Target, Pathogenicity locus: MAFSELEKEQLLQLKYVGDKIIERLQQMELDSFEKLRNSNLDEILNKGALLTGSSCWKNSHQAKTAIQNILAWVNQS

Starting antibody Fv, with heavy (HC) and light (LC) chains each numbered sequentially: VH: QVQLVQSGAEVKKPGASVKVSCKASGYTILKFAMNWVRQAPGQGLEWMGNIYPGYGDTNYNEKFKNRVTMTRDTSTSTVYMELSSLRSEDTAVYYCARDSYTGFAYWGQGTLVTVSS VL: DIVMTQSPDSLAVSLGERATINCKSSQSLYDEDSDITYLTWYQQKPGQPPKLLIYWASNRHSGVPDRFSGSGSGTDFTLTISSLQAEDVAVYYCQNDNVDPSTFGGGTKVEIK

The predicted pose of the binder on its target:
Amino acid sequence: MAFSELEKEQLLQLKYVGDKIIERLQQMELDSFEKLRNSNLDEILNKGALLTGSSCWKNSHQAKTAIQNILAWVNQS
Amino acid sequence: QVQLVQSGAEVKKPGASVKVSCKASGYTILKFAMNWVRQAPGQGLEWMGNIYPGYGDTNYNEKFKNRVTMTRDTSTSTVYMELSSLRSEDTAVYYCARDSYTGFAYWGQGTLVTVSS
Amino acid sequence: DIVMTQSPDSLAVSLGERATINCKSSQSLYDEDSDITYLTWYQQKPGQPPKLLIYWASNRHSGVPDRFSGSGSGTDFTLTISSLQAEDVAVYYCQNDNVDPSTFGGGTKVEIK
Repeated sequence: MAFSELEKEQLLQLKYVGDKIIERLQQMELDSFEKLRNSNLDEILNKGALLTGSSCWKNSHQAKTAIQNILAWVNQS
Repeated sequence: QVQLVQSGAEVKKPGASVKVSCKASGYTILKFAMNWVRQAPGQGLEWMGNIYPGYGDTNYNEKFKNRVTMTRDTSTSTVYMELSSLRSEDTAVYYCARDSYTGFAYWGQGTLVTVSS
Repeated sequence: DIVMTQSPDSLAVSLGERATINCKSSQSLYDEDSDITYLTWYQQKPGQPPKLLIYWASNRHSGVPDRFSGSGSGTDFTLTISSLQAEDVAVYYCQNDNVDPSTFGGGTKVEIK
């Protein structure tokens, strides 16, 4: 299952979050807010590196910050 | 209404530490990073780092990485910045500022820290 | 670190006239994934914290008067005040909010001639 349109709209407002980050999360099967809540920064960055075959994504300031913003958003009280 | 209220002015000697607080109201601190920016007298603005209060994750400007610690207390909606091994050039106004994804839209009133012998 | 260079350092403009402030970054502030240029403008008056004016190079923050506009892309940016008012006397800063660490320009002081 992919992110809903509402979920996508909320994520796209976050700093450094664009279509590429969202597509990579869906490819990692992290395609809902519930699944993101059950993950963490290191797990997501490592999964992204394995998916792309490159450590460049995992070491990117923008990618790290985008994931931090996403995790902060979905883990609100 | 979003509001950021900082602790009062401090006078410190070289070598001491200072811990500045920033109490947030009008929003949940769990969703947004809190940034710390300082301004020396008559000078421009310098970003020190930020904290994500929900997880406690921090990102520090490497210039301060060995001397700065940012923490939070989510039960009081408060973030903290502690700067150690103070020098005279650390004399500045220290601001907390919320990252609103469209820039720093909300700032604390600033905390003057004076470092003098 | 990205160096943000503002010009001029100070500017005197008659009431009702146009003020133009330039900002140049040492690297592009464009983020390809989000398709956003993370260049921000702030106004600061004495004894006050900075106030957000323009985000994403050209978007006015809520409550900012229409006389303020931002333009530019890549590495070259401009803040324009189309008709200077007395309350616009302040120091203006540009900010790199794309590349870690975030950095600010040195500021431009705007005064009434």

All structures and binding outcomes here are computational estimates, and none has been measured.

## Mutant 1

Q: Should I prioritize HC D99E/LC D97M when choosing which binders to make?

A: No, predicted binding falls, and the starting design remains the template. Both aspartates form salt bridges with target Lys15, and LC Asp97 also makes a backbone hydrogen bond to target Tyr16. The mutant cannot be placed reliably, but lengthening one acid and removing the other plausibly disrupts the pairing with the lysine.

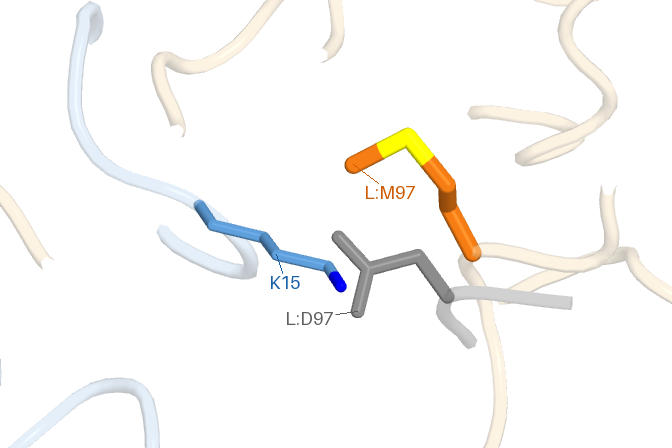
LC D97M near target Lys15, with the old side chain gray, the new one orange and target residues blue. In every panel, a dashed line is a polar contact in that particular model; some don't hold up in repeat predictions, and the text doesn't count them.

## Mutant 2

Q: I only have budget for mutants expected to improve binding. Does LC D33I qualify?

A: It doesn't; predicted binding goes down, so the template stays. LC Asp33 hydrogen-bonds to the backbone of target Gly18, Lys20 and Ile21, where a loop enters a helix. Isoleucine's position is uncertain, but its side chain cannot accept hydrogen bonds, which probably explains the loss.

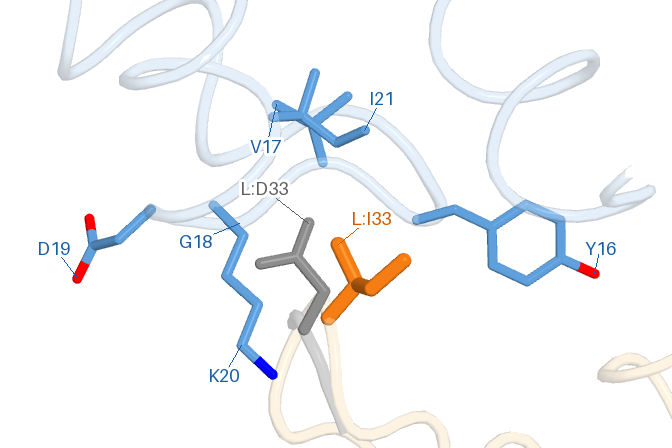
LC D33I laid onto the template's pose, beside target residues Tyr16 to Ile21.

## Mutant 3

Q: Assume LC D33Y/D100M is introduced. Is binding predicted to drop?

A: Yes, it is predicted to drop, and neither edit is kept. In the template, LC Asp33 holds the target backbone and LC Asp100 rests against target His61. No dependable model of the mutant emerges. Tyrosine may be too bulky for the backbone site, though either edit could contribute.

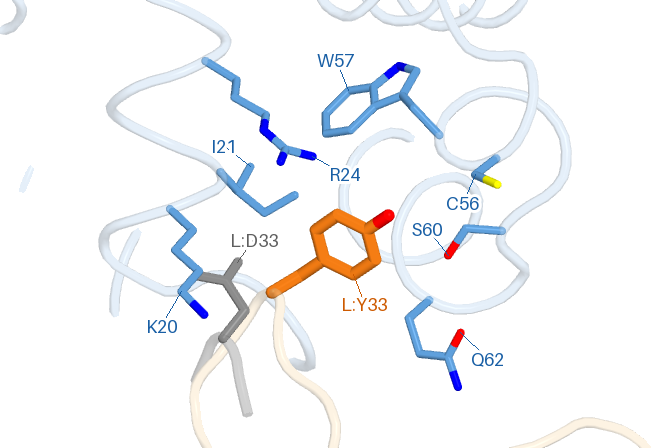
LC D33Y among target residues including Lys20, Ile21, Arg24 and Trp57.

## Mutant 4

Q: Does the HC Y101T/LC Y38L mutant hold the target more tightly?

A: Seemingly not; its predicted grip loosens greatly, and the template stands. HC Tyr101 lies against target Leu14 and Lys15. LC Tyr38 contacts target Lys15 and Tyr16 and hydrogen-bonds to the latter's backbone. The new contacts are unresolved, but leucine cannot supply that bond, which may be part of the cost.

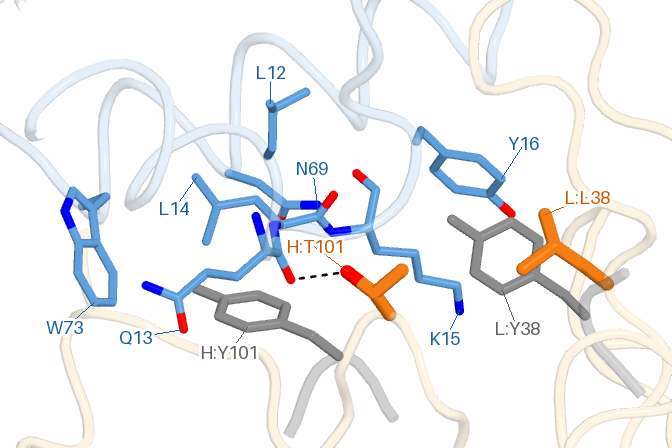
HC Y101T/LC Y38L with target Leu12 to Tyr16, Asn69 and Trp73.

## Mutant 5

Q: Should HC K31V/HC Y52A/LC Y38L be a priority?

A: No, computed binding falls steeply, so the template is unchanged. HC Lys31 leans on target Trp73 and Gln76, while HC Tyr52 covers target Gln68, Asn69 and Ala72 and hydrogen-bonds to Asn69. The mutant has no trustworthy placement. Removing both HC Tyr52 and LC Tyr38 may undermine contact with the target's helix and loop at once.

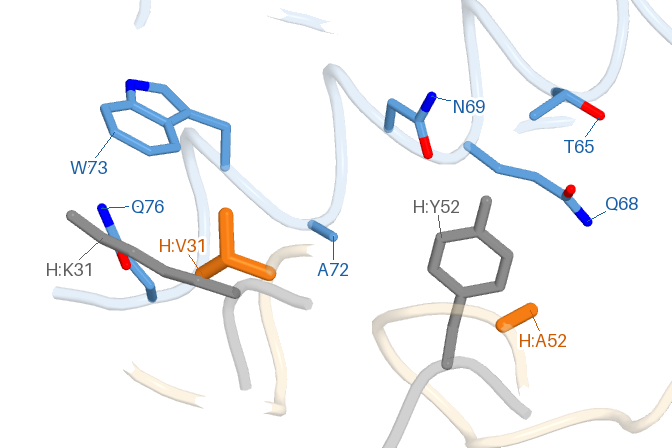
HC K31V/Y52A facing target residues including Gln68, Asn69, Trp73 and Gln76.

## Mutant 6

Q: With a budget only for predicted gains, does HC L30F/LC Y38D qualify?

A: It doesn't; modelled binding goes down, and both edits are discarded. In the template, HC Leu30 touches target Ser77. Where the new side chains settle is unclear, although aspartate seems too short to reproduce LC Tyr38's contacts with target Lys15 and Tyr16.

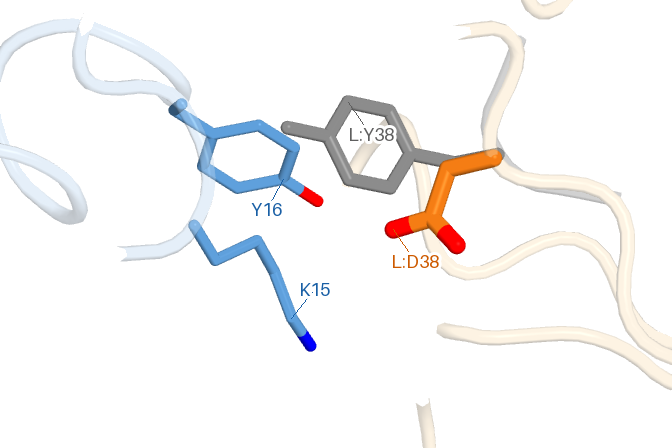
LC Y38D overlaid on the template's pose, beside target Lys15 and Tyr16.

## Mutant 7

Q: Suppose HC D57P is introduced. Is binding expected to drop?

A: Yes, a drop is predicted, and the template stays. HC Asp57, in CDR-H2, only grazes target Leu41 and Gln68, and the mutant cannot be positioned with confidence. Contacts don't explain this result; proline may distort the binder's loop.

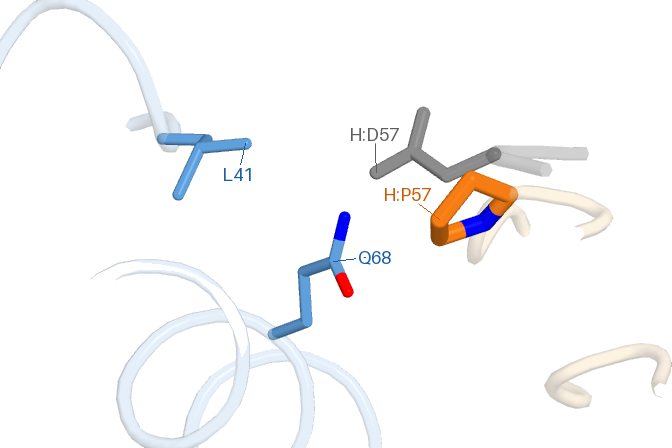
HC D57P near target Leu41 and Gln68.

## Mutant 8

Q: Does HC K31R/Y101P grip the target more firmly?

A: Seemingly yes; predicted binding rises, and this becomes the template. HC Arg31 still lies against target Trp73 and Gln76 and adds a hydrogen bond to the Trp73 backbone. HC Pro101 retains the contacts with target Leu14 and Lys15, suggesting that an aromatic ring is unnecessary there. Elsewhere, LC Asp33 gains a bond to the backbone of target Asp19, while HC Leu30 leaves target Ser77. The added bonds may help, but neither edit can be credited alone.

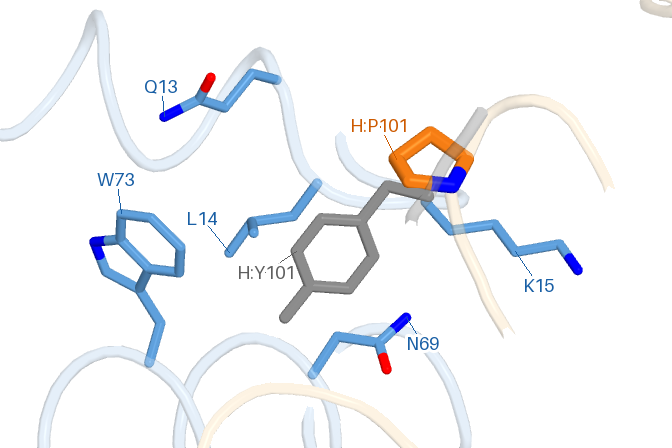
HC Y101P with target Gln13, Leu14, Lys15, Asn69 and Trp73.

## Mutant 9

Q: Should I prioritize making LC D31N?

A: Yes, predicted binding rises, and the edit joins the template. Like the aspartate before it, LC Asn31 only brushes target Tyr16 and Gln62, but HC Ser100 gains a backbone hydrogen bond to target Lys15. The benefit may be indirect, perhaps from removing a charge in the very acidic CDR-L1.

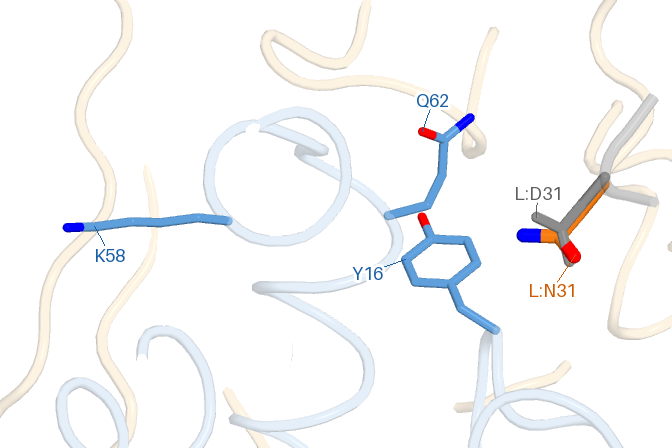
LC D31N near target Tyr16, Lys58 and Gln62.

## Mutant 10

Q: I can only afford likely improvements. Does HC R31K/LC Y38K qualify?

A: It doesn't; predicted binding goes down sharply, and the template holds. The edits remove the arginine bonded to the backbone of target Trp73 and the tyrosine bonded to that of target Tyr16. No reliable arrangement is found, but a lysine at LC 38 could also repel target Lys15.

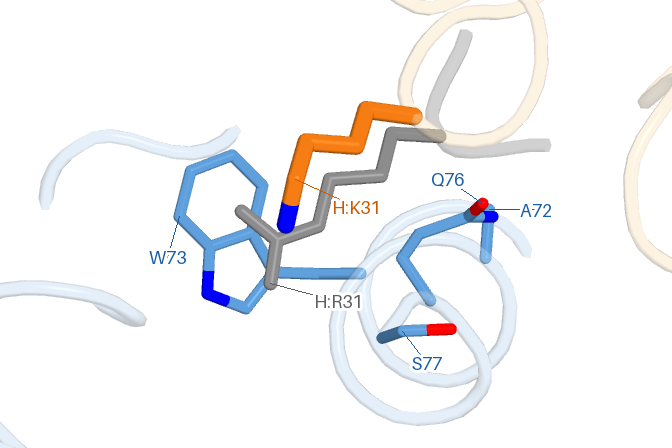
HC R31K beside target Ala72, Trp73, Gln76 and Ser77.

## Mutant 11

Q: Assume HC Y55K/LC S34R/LC Y38E is introduced. Is binding predicted to drop?

A: Yes, it is predicted to drop, so none is carried forward. HC Lys55 trades tyrosine's packing against target Leu71 and Asn75 for glancing contacts. LC Arg34 keeps serine's contact with target Tyr16 and adds Val17. LC Glu38 still meets target Tyr16 but loses the hydrogen bond and the Lys15 contact.

HC Ser100 also loses its bond to target Lys15, and HC Pro101 leaves target Leu14. These losses apparently outweigh a salt bridge gained between LC Glu32 and target Lys20.

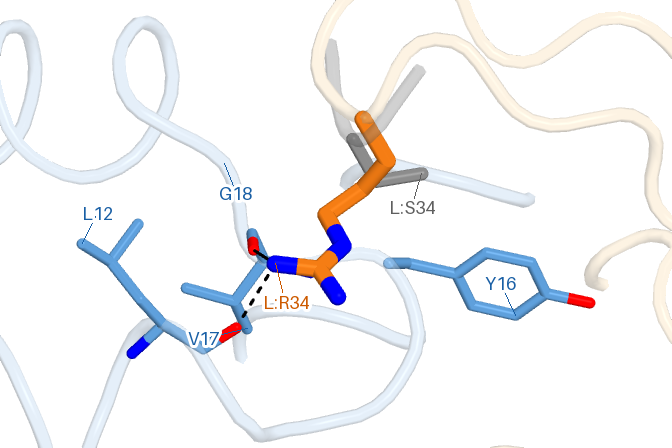
LC S34R with target Leu12, Tyr16, Val17 and Gly18.

## Mutant 12

Q: Does HC Y55F/HC S100D/LC E32D hold on more tightly?

A: Seemingly yes; its computed grip tightens, making it the template. HC Phe55 keeps the contacts with target Leu71 and Asn75 without a hydroxyl. LC Asp32 forms a salt bridge with target Lys20, where the previous template's glutamate has no lasting contact. HC Asp100 only skims target Lys15, losing serine's backbone bond, and HC Pro101 parts from target Leu14. The bridge is a plausible source of the gain, but its effect is not isolated.

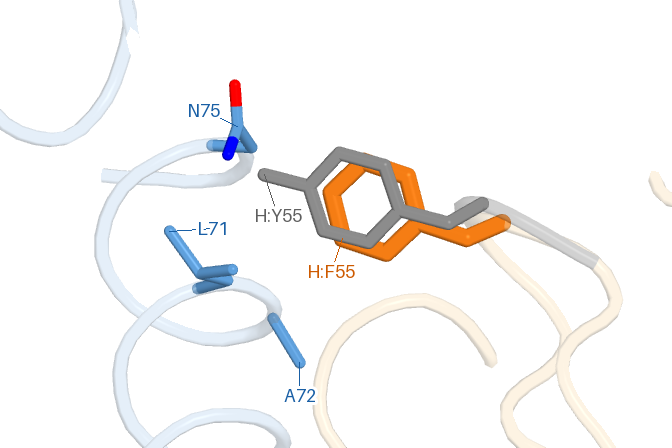
HC Y55F beside target Leu71, Ala72 and Asn75.

## Mutant 13

Q: Does HC F55M deserve priority?

A: Not particularly; predicted binding is about the same, and the template keeps phenylalanine. Methionine gives up the packing against target Leu71 and Asn75, and HC Arg31 loses a hydrogen bond to the backbone of target Gln76. These contacts therefore seem to contribute little.

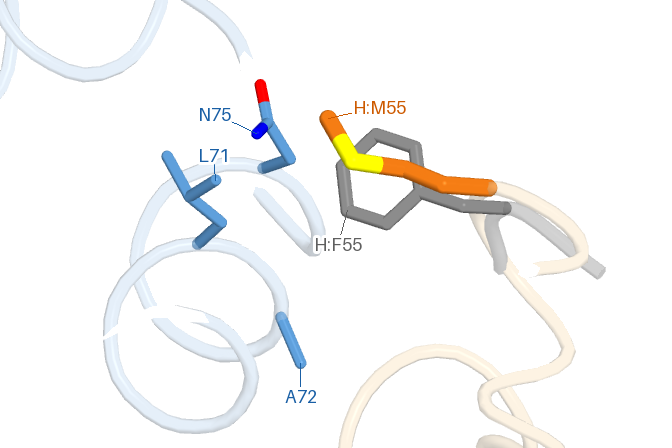
HC F55M near target Leu71, Ala72 and Asn75.

## Mutant 14

Q: My budget covers only predicted improvements. Does LC N31L/D32W/D97W qualify?

A: It doesn't; modelled binding goes far down, and the template stays. LC Leu31 makes fuller contact with target Tyr16 and Gln62. LC Trp32 and Trp97 lie against target Lys20 and Lys15 respectively, but both salt bridges vanish. The backbone bond from LC 97 to target Tyr16 survives, while LC Asp33 loses its bond to target Asp19. Nonpolar bulk appears to be a poor substitute for charge pairing here.

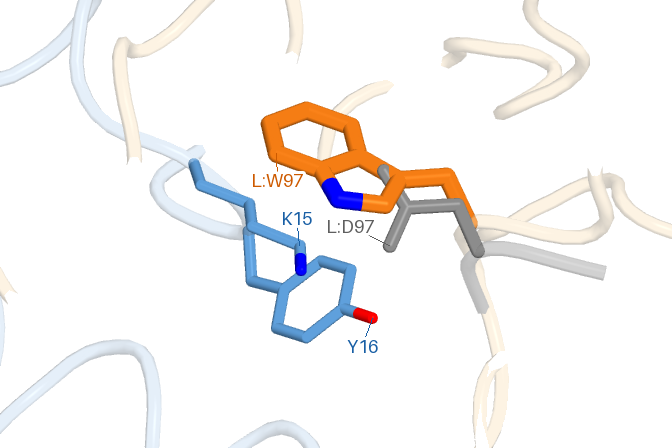
LC D97W beside target Lys15 and Tyr16.

## Mutant 15

Q: If HC P101I/LC D32E/LC D100S is introduced, is binding expected to drop?

A: Yes, a drop is predicted, and the edits are set aside. HC Ile101 extends proline's contact with target Lys15 to Gln13 and Leu14. LC Ser100 preserves aspartate's packing and hydrogen bond with target His61. The clearest loss is the salt bridge to target Lys20, which LC Glu32 hardly contacts, suggesting that the acid's length matters.

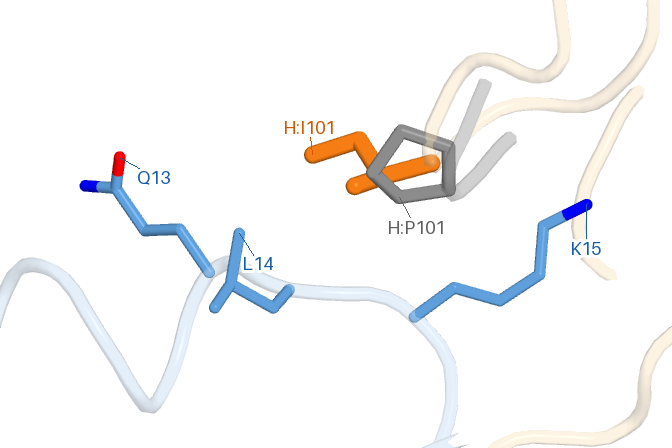
HC P101I with target Gln13, Leu14 and Lys15.

## Mutant 16

Q: Does the HC D99Y mutant hold the target more tightly?

A: Seemingly not; its predicted grip is far looser, so the template keeps aspartate. Tyrosine rests against target Lys15 but cannot form the salt bridge. LC Asp97 and Asn98 gain backbone bonds to target Lys15 and Tyr16 respectively, while HC Pro101 loses target Lys15 and LC Asp33 its bond to target Asp19. This single edit suggests that aspartate's pairing with the lysine is central.

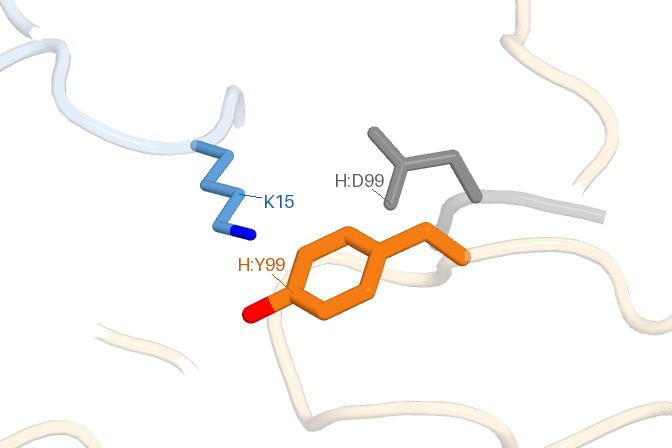
HC D99Y beside target Lys15.

## Mutant 17

Q: Should I prioritize LC V99P?

A: Yes, predicted binding rises, and the edit enters the template. LC Val99 has no consistent target contact, whereas proline nestles against target Tyr16, Gln62 and Thr65. It probably fills space between the target's loop and helix, and may also stiffen CDR-L3.

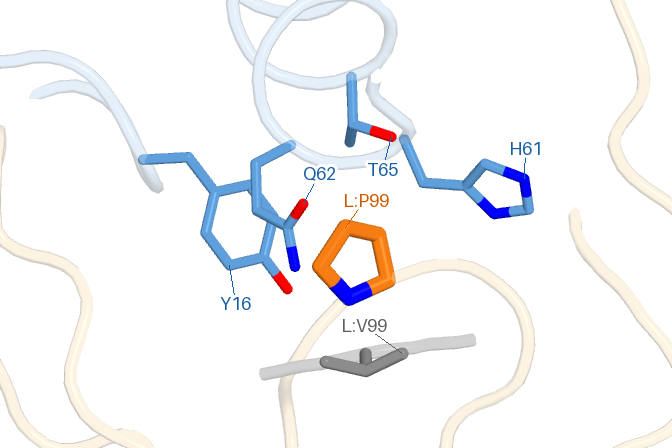
LC V99P with target Tyr16, His61, Gln62 and Thr65.

## What the target wants

Mutant 17 is the best design overall and is predicted to bind far better than the start. It carries HC K31R/Y55F/S100D/Y101P and LC D31N/E32D/V99P.

Final sequence: VH: QVQLVQSGAEVKKPGASVKVSCKASGYTILRFAMNWVRQAPGQGLEWMGNIYPGFGDTNYNEKFKNRVTMTRDTSTSTVYMELSSLRSEDTAVYYCARDDPTGFAYWGQGTLVTVSS VL: DIVMTQSPDSLAVSLGERATINCKSSQSLYNDDSDITYLTWYQQKPGQPPKLLIYWASNRHSGVPDRFSGSGSGTDFTLTISSLQAEDVAVYYCQNDNPDPSTFGGGTKVEIK

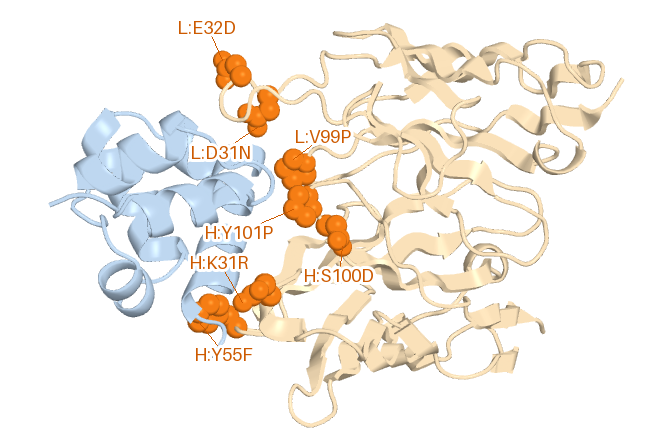
The final complex, with the target pale blue, the binder pale orange and side chains that differ from the start as orange spheres.

The predictions favor short acidic side chains around the target's Lys15 to Ile21 stretch. In the confidently modelled final interface, HC Asp99 and LC Asp97 pair with target Lys15, LC Asp32 pairs with target Lys20, and LC Asp33 bonds to the target backbone from Gly18 to Ile21. Single edits support HC Asp99 and LC Asp33 most directly. Tyrosine also appears preferred at LC 38, though every replacement comes with other edits.

Near target Tyr16 and Gln62, the predictions favor proline at LC 99 and asparagine over aspartate at LC 31. HC Arg31 and Pro101 are favored as a pair. HC Tyr52 and Asn59 supply hydrogen bonds to the target's last helix, although neither is tested alone, and HC 55 tolerates phenylalanine or methionine.

They argue against exchanging the key aspartates for bulky residues, and against proline at HC 57. More tentatively, they disfavor glutamate at HC 99 or LC 32. Extra packing is not expected to repay a lost salt bridge to either target lysine.